Engineer: The target is xanthine phosphoribosyltransferase from Oceanospirillales: MAEAADHQGSYHQEMHISWEEFHRDARALAEMLKDREWKGMLAITRGGLGPATVLSRELDITHVDTICITSYDHQDQGELQLLKSISLEDGGEGWLVVDDLVDTGKTIQLVKEILPQAHVAALYAKPKGEDMADTYLTRVDQKCWVFFPWEE
The starting nanobody, numbered sequentially along its chain, is: EVQLLESGGGLVQPGGSLRLSCAASGRTSSLLTMGWFRQAPGKGREFVATIFWKSGITYYGDSVKGRFTISRDNSKNTAYLQMNSLRAEDTAVYYCAAARVAPLFLEDEDGYDYWGQGTQVTVSS

Computed backbone of the complex, before any changes:
């Protein structure tokens, strides 16, 4: 991991993910999820779109939809804004919800309130939010900045 | 079935404050969100605010953000709308609304299953 200073002189670790590494990790996550059949998949946008692309193919899931949640209000960082929800029967049972990274778990808390029976998976999880994800591939340090290939 | 009962409307001067209440009764254990819409004379219903019942996460319409605060008391199955810095354009009938399943868009009145009868708020000199 590379270390870089921020605007305030603090140091943090950086994790830069290539497209090849992302593809490999997404396939590894799919292997963890092949133990059952899924009715459909939801991407938590935008971060979940990349993983959903790979997972839907690997798990042979053709019904793919989105739940659109931003983690930022221009005046209150960290405040959630639900731009588009989703209506599913049985609290989303049999549905796989996908995100790229679980930081604090606030987004997943809202998702689980809307879809209490859905299964939430992510590529990476930080300690503050890892208990909110039902499946994740790799734990990353809370202060690590993760840069996905579509962000470069 | 769920019934919603609003209270707290009335006449108030510009710059003043008012607090609305919405008590839910009946099969309330399945409610996901409760919130408020308003309808000014000759206009369609406008989204005001909503709150997710379990998490307490709130969402506001642009015209009221920063002036209105929605909250809830789960033990009383009641949502509250604190309206501060009231303006003439806030004059409307305020309707409590609730949903058991997430509306596709929180601002879409068609996504709410239950409605109160409305309470009049008038902001006038």
């Amino acid at each position: 991991m590379a270390e870089a200073a921020d605007h305030q002189g603090s140091y943090h670790q950086e994790m830069h993910i290539s497209w090849e590494e992302f593809h490999r990790d997404a396939r590894a996550l799919a292997e963890m999820l092949k133990d059952r059949e899924w009715k459909g998949m939801l991407a938590i946008t935008r971060g979940g779109l990349g993983p959903a692309t790979v997972l839907s193919r690997e798990l042979d899931i053709t019904h793919v939809d989105t739940i659109c949640i931003t983690s930022y209000d221009h005046q209150d960082q960290g405040e959630l804004q639900l731009l588009k929800s989703i209506s599913l029967e049985d609290g989303g049972e049999g549905w796989l919800v996908v995100d790229d990274l679980v930081d604090t778990g606030k987004t997943i808390q809202l998702v689980k309130e809307i879809l209490p029976q859905a299964h939430v998976a992510a590529l990476y999880a930080k300690p503050k939010g890892e208990d909110m994800a039902d499946t994740y591939l790799t734990r990353v340090d809370q202060k690590c900045w993760v840069f996905f290939p579509w962000e470069e | 079935e769920v019934q919603l009962l609003e209270s707290g409307g009335g006449l108030v001067q510009p710059g003043g404050s008012l607090r609305l209440s919405c008590a839910a009764s009946g099969r309330t254990s399945s409610l996901l969100t409760m919130g408020w819409f308003r309808q000014a004379p000759g206009k369609g219903r406008e989204f005001v605010a909503t709150i997710f019942w379990k998490s307490g996460i709130t969402y506001y319409g642009d015209s009221v953000k920063g002036r209105f605060t929605i909250s809830r008391d789960n033990s009383k199955n009641t949502a509250y709308l604190q309206m501060n810095s009231l303006r003439a354009e806030d004059t409307a009938v305020y309707y409590c609304a609730a949903a058991r399943v997430a509306p596709l868009f929180l601002e879409d009145e068609d996504g709410y299953d239950y409605w109160g009868q409305g309470t009049q708020v008038t902001v006038s000199s």
Where do they meet?

Analyst: The site spans the target's strand and loop around Leu80 to Ser87, and a helix carrying Leu110, Glu113 and Ile114. The binder's CDR2 mostly faces the helix, with Phe52 against target Leu82, Leu110, Glu113 and Ile114, and residues 53 to 55 hydrogen bonding to Glu113. CDR3 follows the strand and loop. Every structure here, and every gain, loss or tie, is computed rather than measured.

Engineer: What does the first step, Y59D/L104I, do?

Analyst: It comes out level with the start, which remains the parent sequence. In CDR2, Tyr59 rests against target Gln81, which the shorter aspartate only grazes. In CDR3, Ile104 gives up leucine's contact with target Lys84 but keeps the backbone hydrogen bond to Ser85. Neither lost contact seems to matter much.

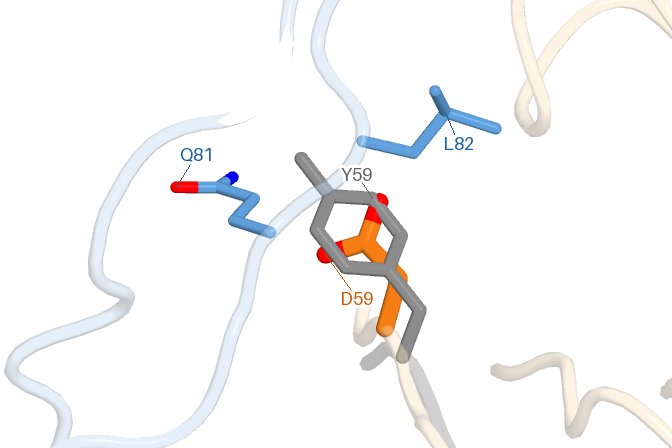
Y59D beside target Gln81 and Leu82, with the old side chain gray, the new one orange and the target's residues blue. Dashes in these pictures mark polar contacts in a single prediction; the discussion ignores those that don't recur across predictions.

Engineer: And Y59M/L104T?

Analyst: This pair comes out ahead in the prediction and becomes the parent sequence. Met59 reaches target Leu80 and Leu82 as well as Gln81, while Thr104 keeps the Ser85 backbone bond without touching Lys84. A flexible, nonpolar chain among leucines plausibly helps, even though binder Phe52 loses Leu82, but the swaps can't be credited separately.

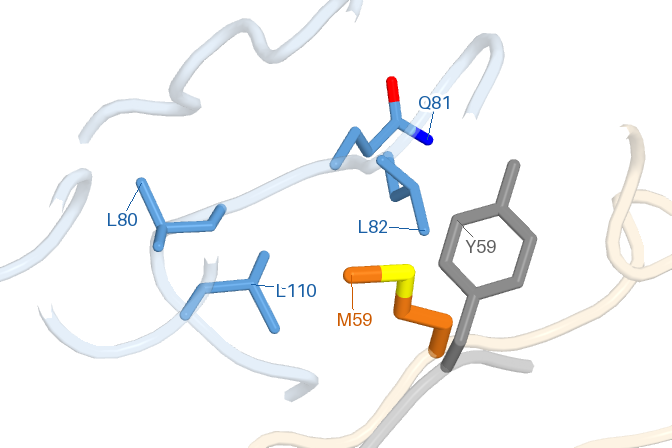
Y59M with target Leu80, Gln81, Leu82 and Leu110.

Engineer: What about S55N/T104S?

Analyst: It comes out far behind, with no reliable placement on the target. In the parent sequence, Ser55 touches target Gln109 and bonds to Glu113 through both backbone and side chain, while Thr104 bonds to Ser85. Asparagine adds bulk and serine removes a methyl group; either could be responsible.

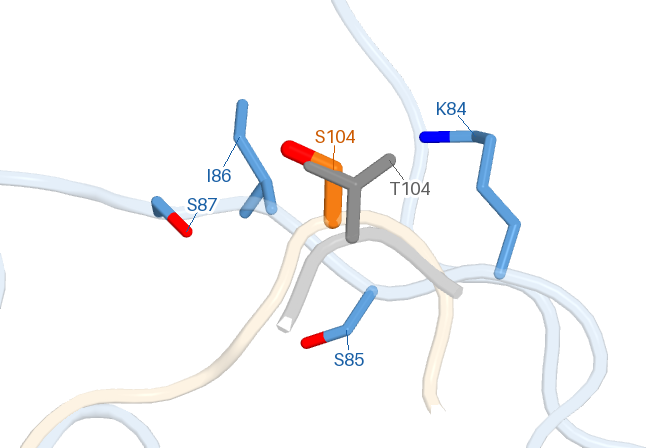
T104S laid onto the earlier design's pose, near target Lys84, Ser85, Ile86 and Ser87.

Engineer: Suppose the pair is S55N/L106I.

Analyst: The prediction puts that far behind too. Asn55 retains the bonds to target Glu113, but in CDR3, Ile106 only skims target Leu82, where leucine sits snugly. Branching nearer the backbone may spoil that fit, although the contacts change little for so large a drop.

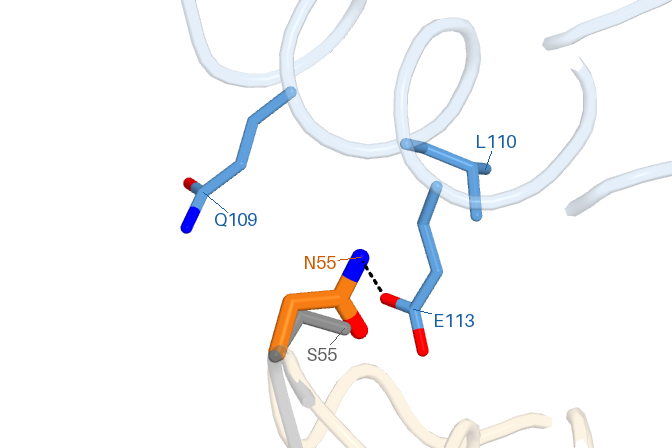
S55N beside target Gln109, Leu110 and Glu113.

Engineer: How does F52V/T104E fare?

Analyst: Far behind the parent sequence, and its pose is uncertain. Valine probably cannot span target Leu110, Glu113 and Ile114 as the Phe52 ring does. Glu104 also brings a charge beside the backbone bond to target Ser85, so the cause is unresolved.

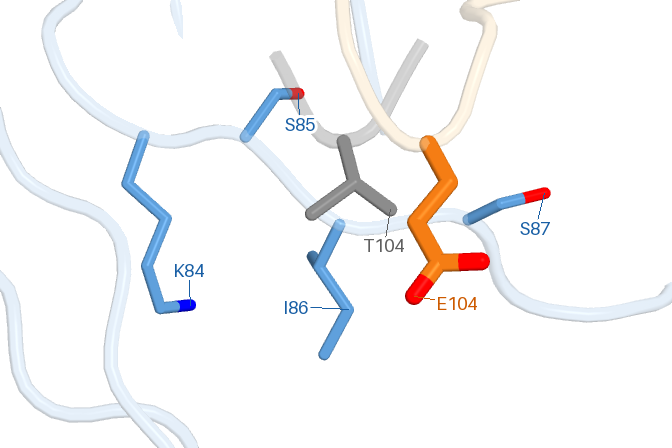
T104E with target Lys84, Ser85, Ile86 and Ser87.

Engineer: Then V101I/F105Y, both in CDR3?

Analyst: That step comes out ahead, and both swaps join the parent sequence. Val101 has no consistent partner by this point, whereas the longer isoleucine meets target Ser87. Tyr105 lies against target Lys84 just as phenylalanine does, and binder Phe52 regains Leu82. The fuller packing may explain the gain; no bond appears for the new hydroxyl.

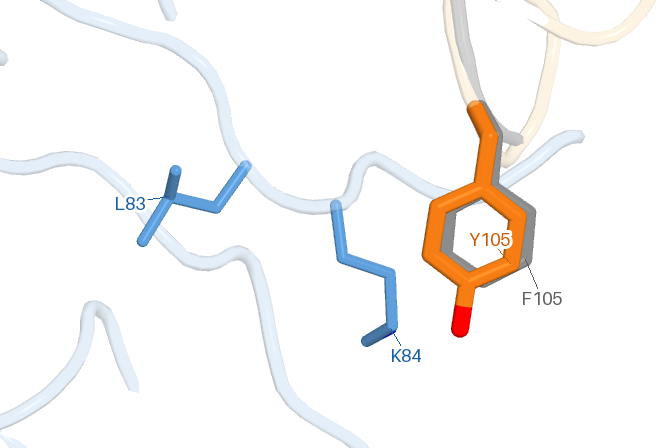
F105Y beside target Leu83 and Lys84.

Engineer: What happens with F52S/I101T?

Analyst: It lands far behind in the prediction, without a dependable binding position. Small, polar serine replaces the ring that covers target Leu82, Leu110 and Ile114, likely leaving a gap over a greasy patch. Thr101 also shortens the side chain that reaches target Ser87.

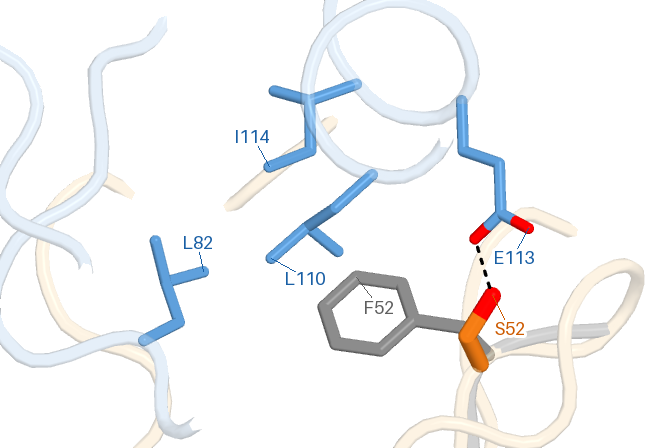
F52S with target Leu82, Leu110, Glu113 and Ile114.

Engineer: And W53Q/I101E?

Analyst: It comes out behind, and the nanobody docks differently. Binder Trp53's backbone bond to target Glu113 and Ile101's contact with Ser87 both vanish, and neither replacement finds a lasting partner. Since that bond uses the backbone, tryptophan may help by shaping CDR2, though the new charge at 101 could also explain the shift.

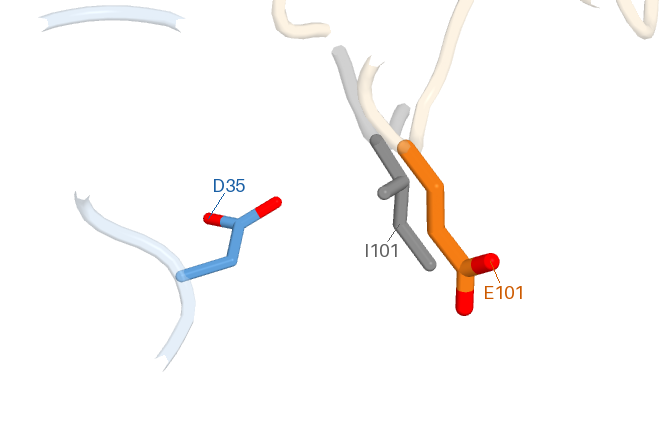
I101E near target Asp35, with the old binder laid onto the new pose.

Engineer: Where does F52Y/Y105W end up?

Analyst: Far behind in the prediction. Tyr52 touches the same target residues as phenylalanine, and Trp105 still meets Lys84. Elsewhere, binder Leu106 loses target Leu82, and framework Lys65 loses a hydrogen bond to target Tyr72. A hydroxyl among nonpolar residues, or the larger ring at 105, may nudge the binder out of position.

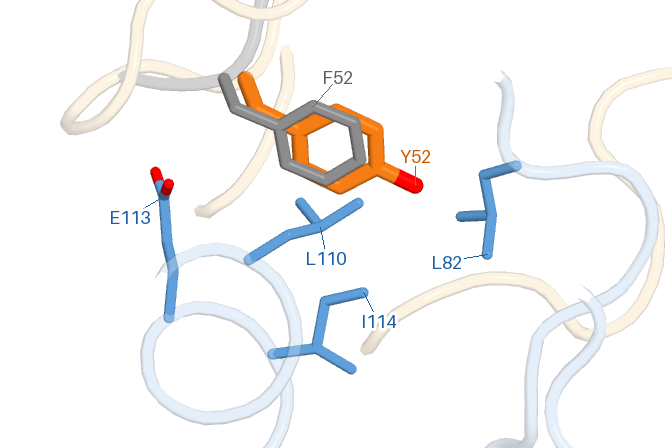
F52Y with target Leu82, Leu110, Glu113 and Ile114.

Engineer: Take P103N/T104S next.

Analyst: The pair comes out far behind, and no convincing complex forms. Binder Pro103 only brushes target Ser85 and Ser87, but its ring may stiffen CDR3 beside the bond from Thr104 to Ser85. Ser104 would also offer less surface to target Lys84, which threonine now touches. Both variants with T104S lack a clear pose, though each carries another swap.

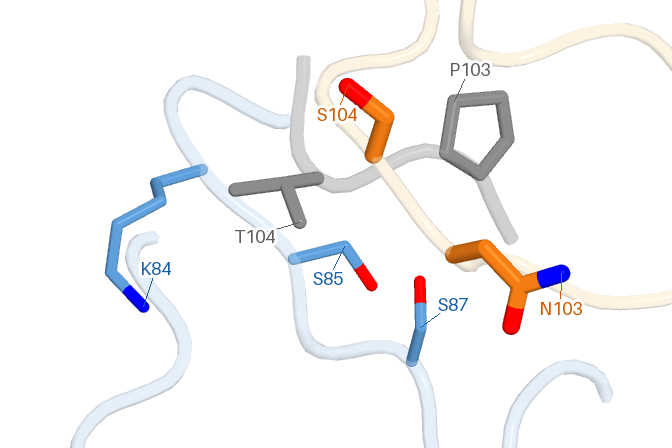
T104S and P103N laid onto the earlier design's pose, near target Lys84, Ser85 and Ser87.

Engineer: What of F52H/S55V?

Analyst: The prediction leaves it far behind, with its placement in doubt. Histidine is smaller and more polar than Phe52, probably a poorer match for the target's leucines. Valine lacks the hydroxyl that Ser55 offers target Glu113, so both swaps disturb how CDR2 meets the helix.

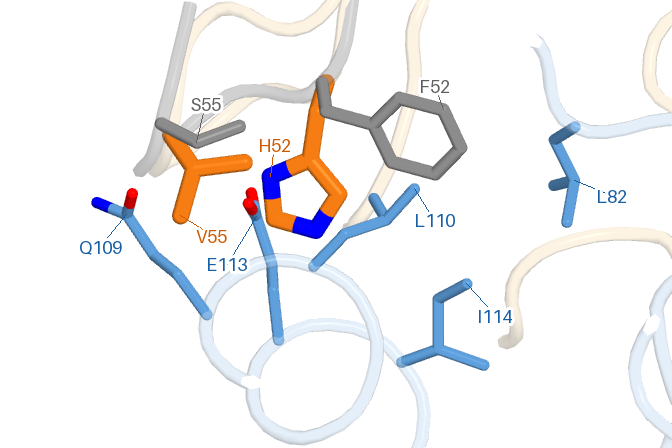
F52H and S55V laid onto the earlier design's pose, with target Leu82, Gln109, Leu110, Glu113 and Ile114.

Engineer: And S55M/Y105I?

Analyst: It comes out far behind, again with no trustworthy pose. Methionine cannot donate serine's side-chain bond to target Glu113, and isoleucine removes the flat ring lying against target Lys84. Either loss could matter.

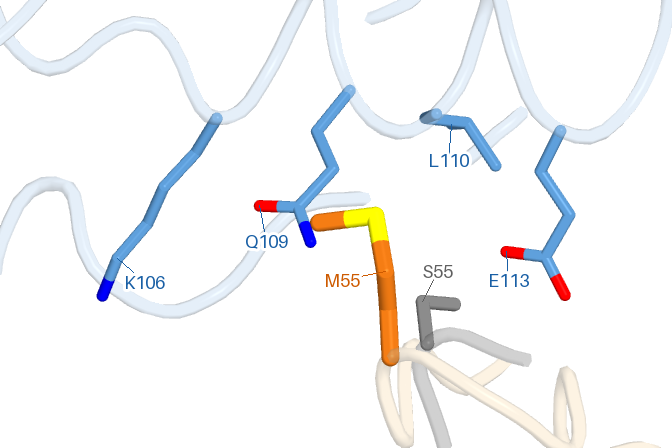
S55M near target Lys106, Gln109, Leu110 and Glu113.

Engineer: How about S55D/L106D?

Analyst: This step falls far behind in the prediction, and the binder finds no definite seat. Asp55 would replace a hydrogen bond donor with a negative charge beside target Glu113, inviting repulsion. Asp106 would put a charge where leucine meets the target's nonpolar Leu82.

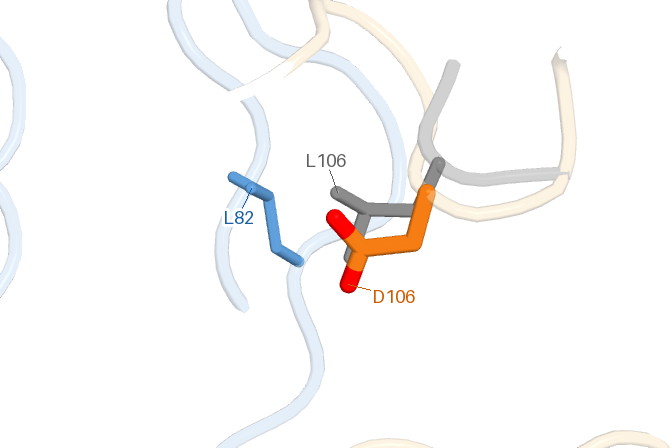
L106D laid onto the earlier design's pose, beside target Leu82.

Engineer: What does M59F/T104W give?

Analyst: It comes out ahead and is carried forward as the parent sequence. Met59 by now touches only target Gln81 and Leu82, while Phe59 adds Leu80 and Leu110, bridging strand and helix. Trp104 keeps the backbone bond to target Ser85 and trades Lys84 for Ile86 and Ser87. Both rings cover more nonpolar surface, a likely source of the gain.

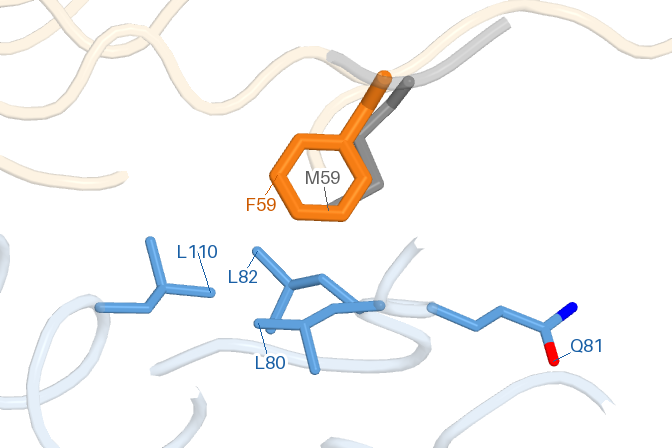
M59F with target Leu80, Gln81, Leu82 and Leu110.

Engineer: Now S55Y/A102Q?

Analyst: Far behind is where the prediction puts it. Tyr55 keeps the backbone bond to target Glu113 and touches Gln109, but serine's side-chain bond is gone. Gln102, in CDR3, retains alanine's contacts with target Ser87 and Ile114. Binder Gly56 and Ile57 gain helix contacts, yet CDR1's Leu32 loses target Glu113 and Ile114, and Phe52 loses Leu82. The added bulk seems to shift the fit.

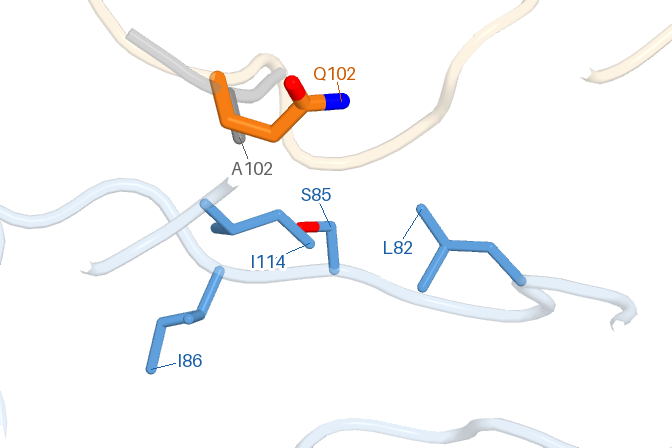
A102Q with target Leu82, Ser85, Ile86 and Ile114.

Engineer: And F59L/I101T?

Analyst: That comes out far behind. Leu59 merely grazes target Leu82, giving up the ring's reach across Leu80, Gln81 and Leu110. Thr101 has no regular partner, but Ile101 only skims target Ser87 to Glu89 in this parent sequence, so the contacts point more toward position 59.

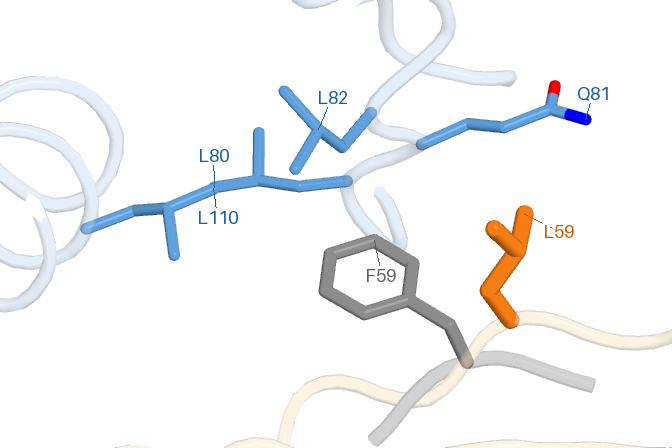
F59L with target Leu80, Gln81, Leu82 and Leu110.

Engineer: What about F59Y/Y105F?

Analyst: Restoring these two starting residues leaves the design far behind in the prediction. Tyr59 keeps only a faint touch on target Leu82, perhaps because its hydroxyl suits the leucine patch poorly. Phe105 still meets target Lys84, while binder Ala102 loses Ile114. The effects of moving each hydroxyl can't be separated.

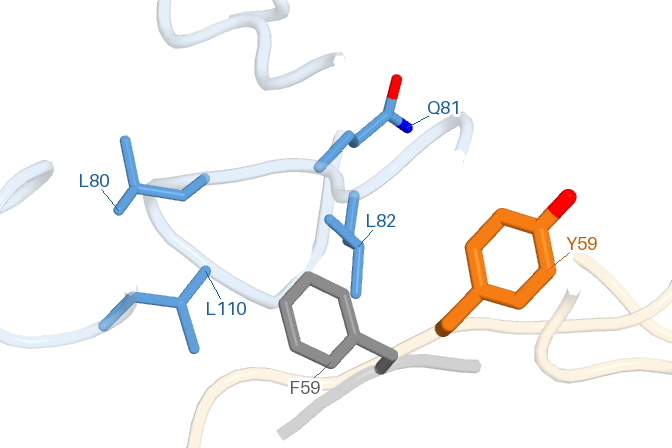
F59Y with target Leu80, Gln81, Leu82 and Leu110.

Engineer: Which design is best overall?

Analyst: The parent sequence formed by M59F/T104W, which differs from the start by Y59F/V101I/L104W/F105Y: EVQLLESGGGLVQPGGSLRLSCAASGRTSSLLTMGWFRQAPGKGREFVATIFWKSGITFYGDSVKGRFTISRDNSKNTAYLQMNSLRAEDTAVYYCAAARIAPWYLEDEDGYDYWGQGTQVTVSS
It comes out far ahead of the start, with a confidently predicted interface that includes a salt bridge from framework Lys65 to target Glu79.

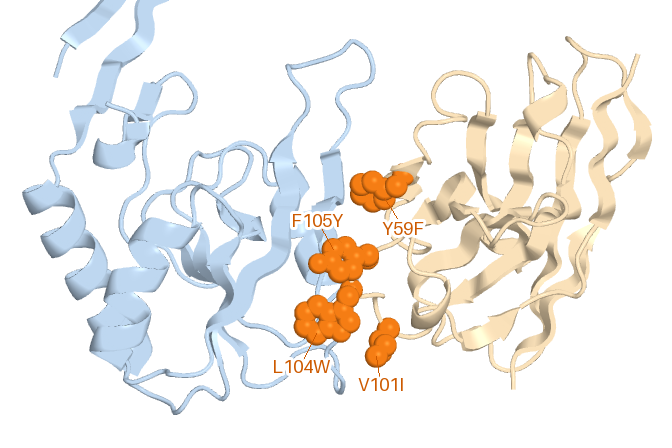
The whole final complex, with the target pale blue, the binder pale orange and the side chains that differ from the start as orange spheres.

Engineer: So what does this target want from a binder?

Analyst: The predictions favor nonpolar cover over target Leu80, Leu82, Leu110 and Ile114, supplied by phenylalanines at binder positions 52 and 59 and leucine at 106. Target Glu113 takes backbone bonds from binder residues 53 to 55, with small, hydrogen-bonding serine preferred at 55. In CDR3, they favor Ala102 bonding to target Ser87, Trp104 bonding to Ser85 while covering Ile86, and Tyr105 against Lys84, alongside Ile101 and Pro103.

They disfavor smaller or more polar residues at 52, larger or charged ones at 55, and leucine or tyrosine in place of Phe59. Losing Trp53, Pro103 or Leu106 also accompanies poorer predictions. Since every step changes two residues, these preferences are inferences, best supported at 52 and 55, where every variant comes out far behind.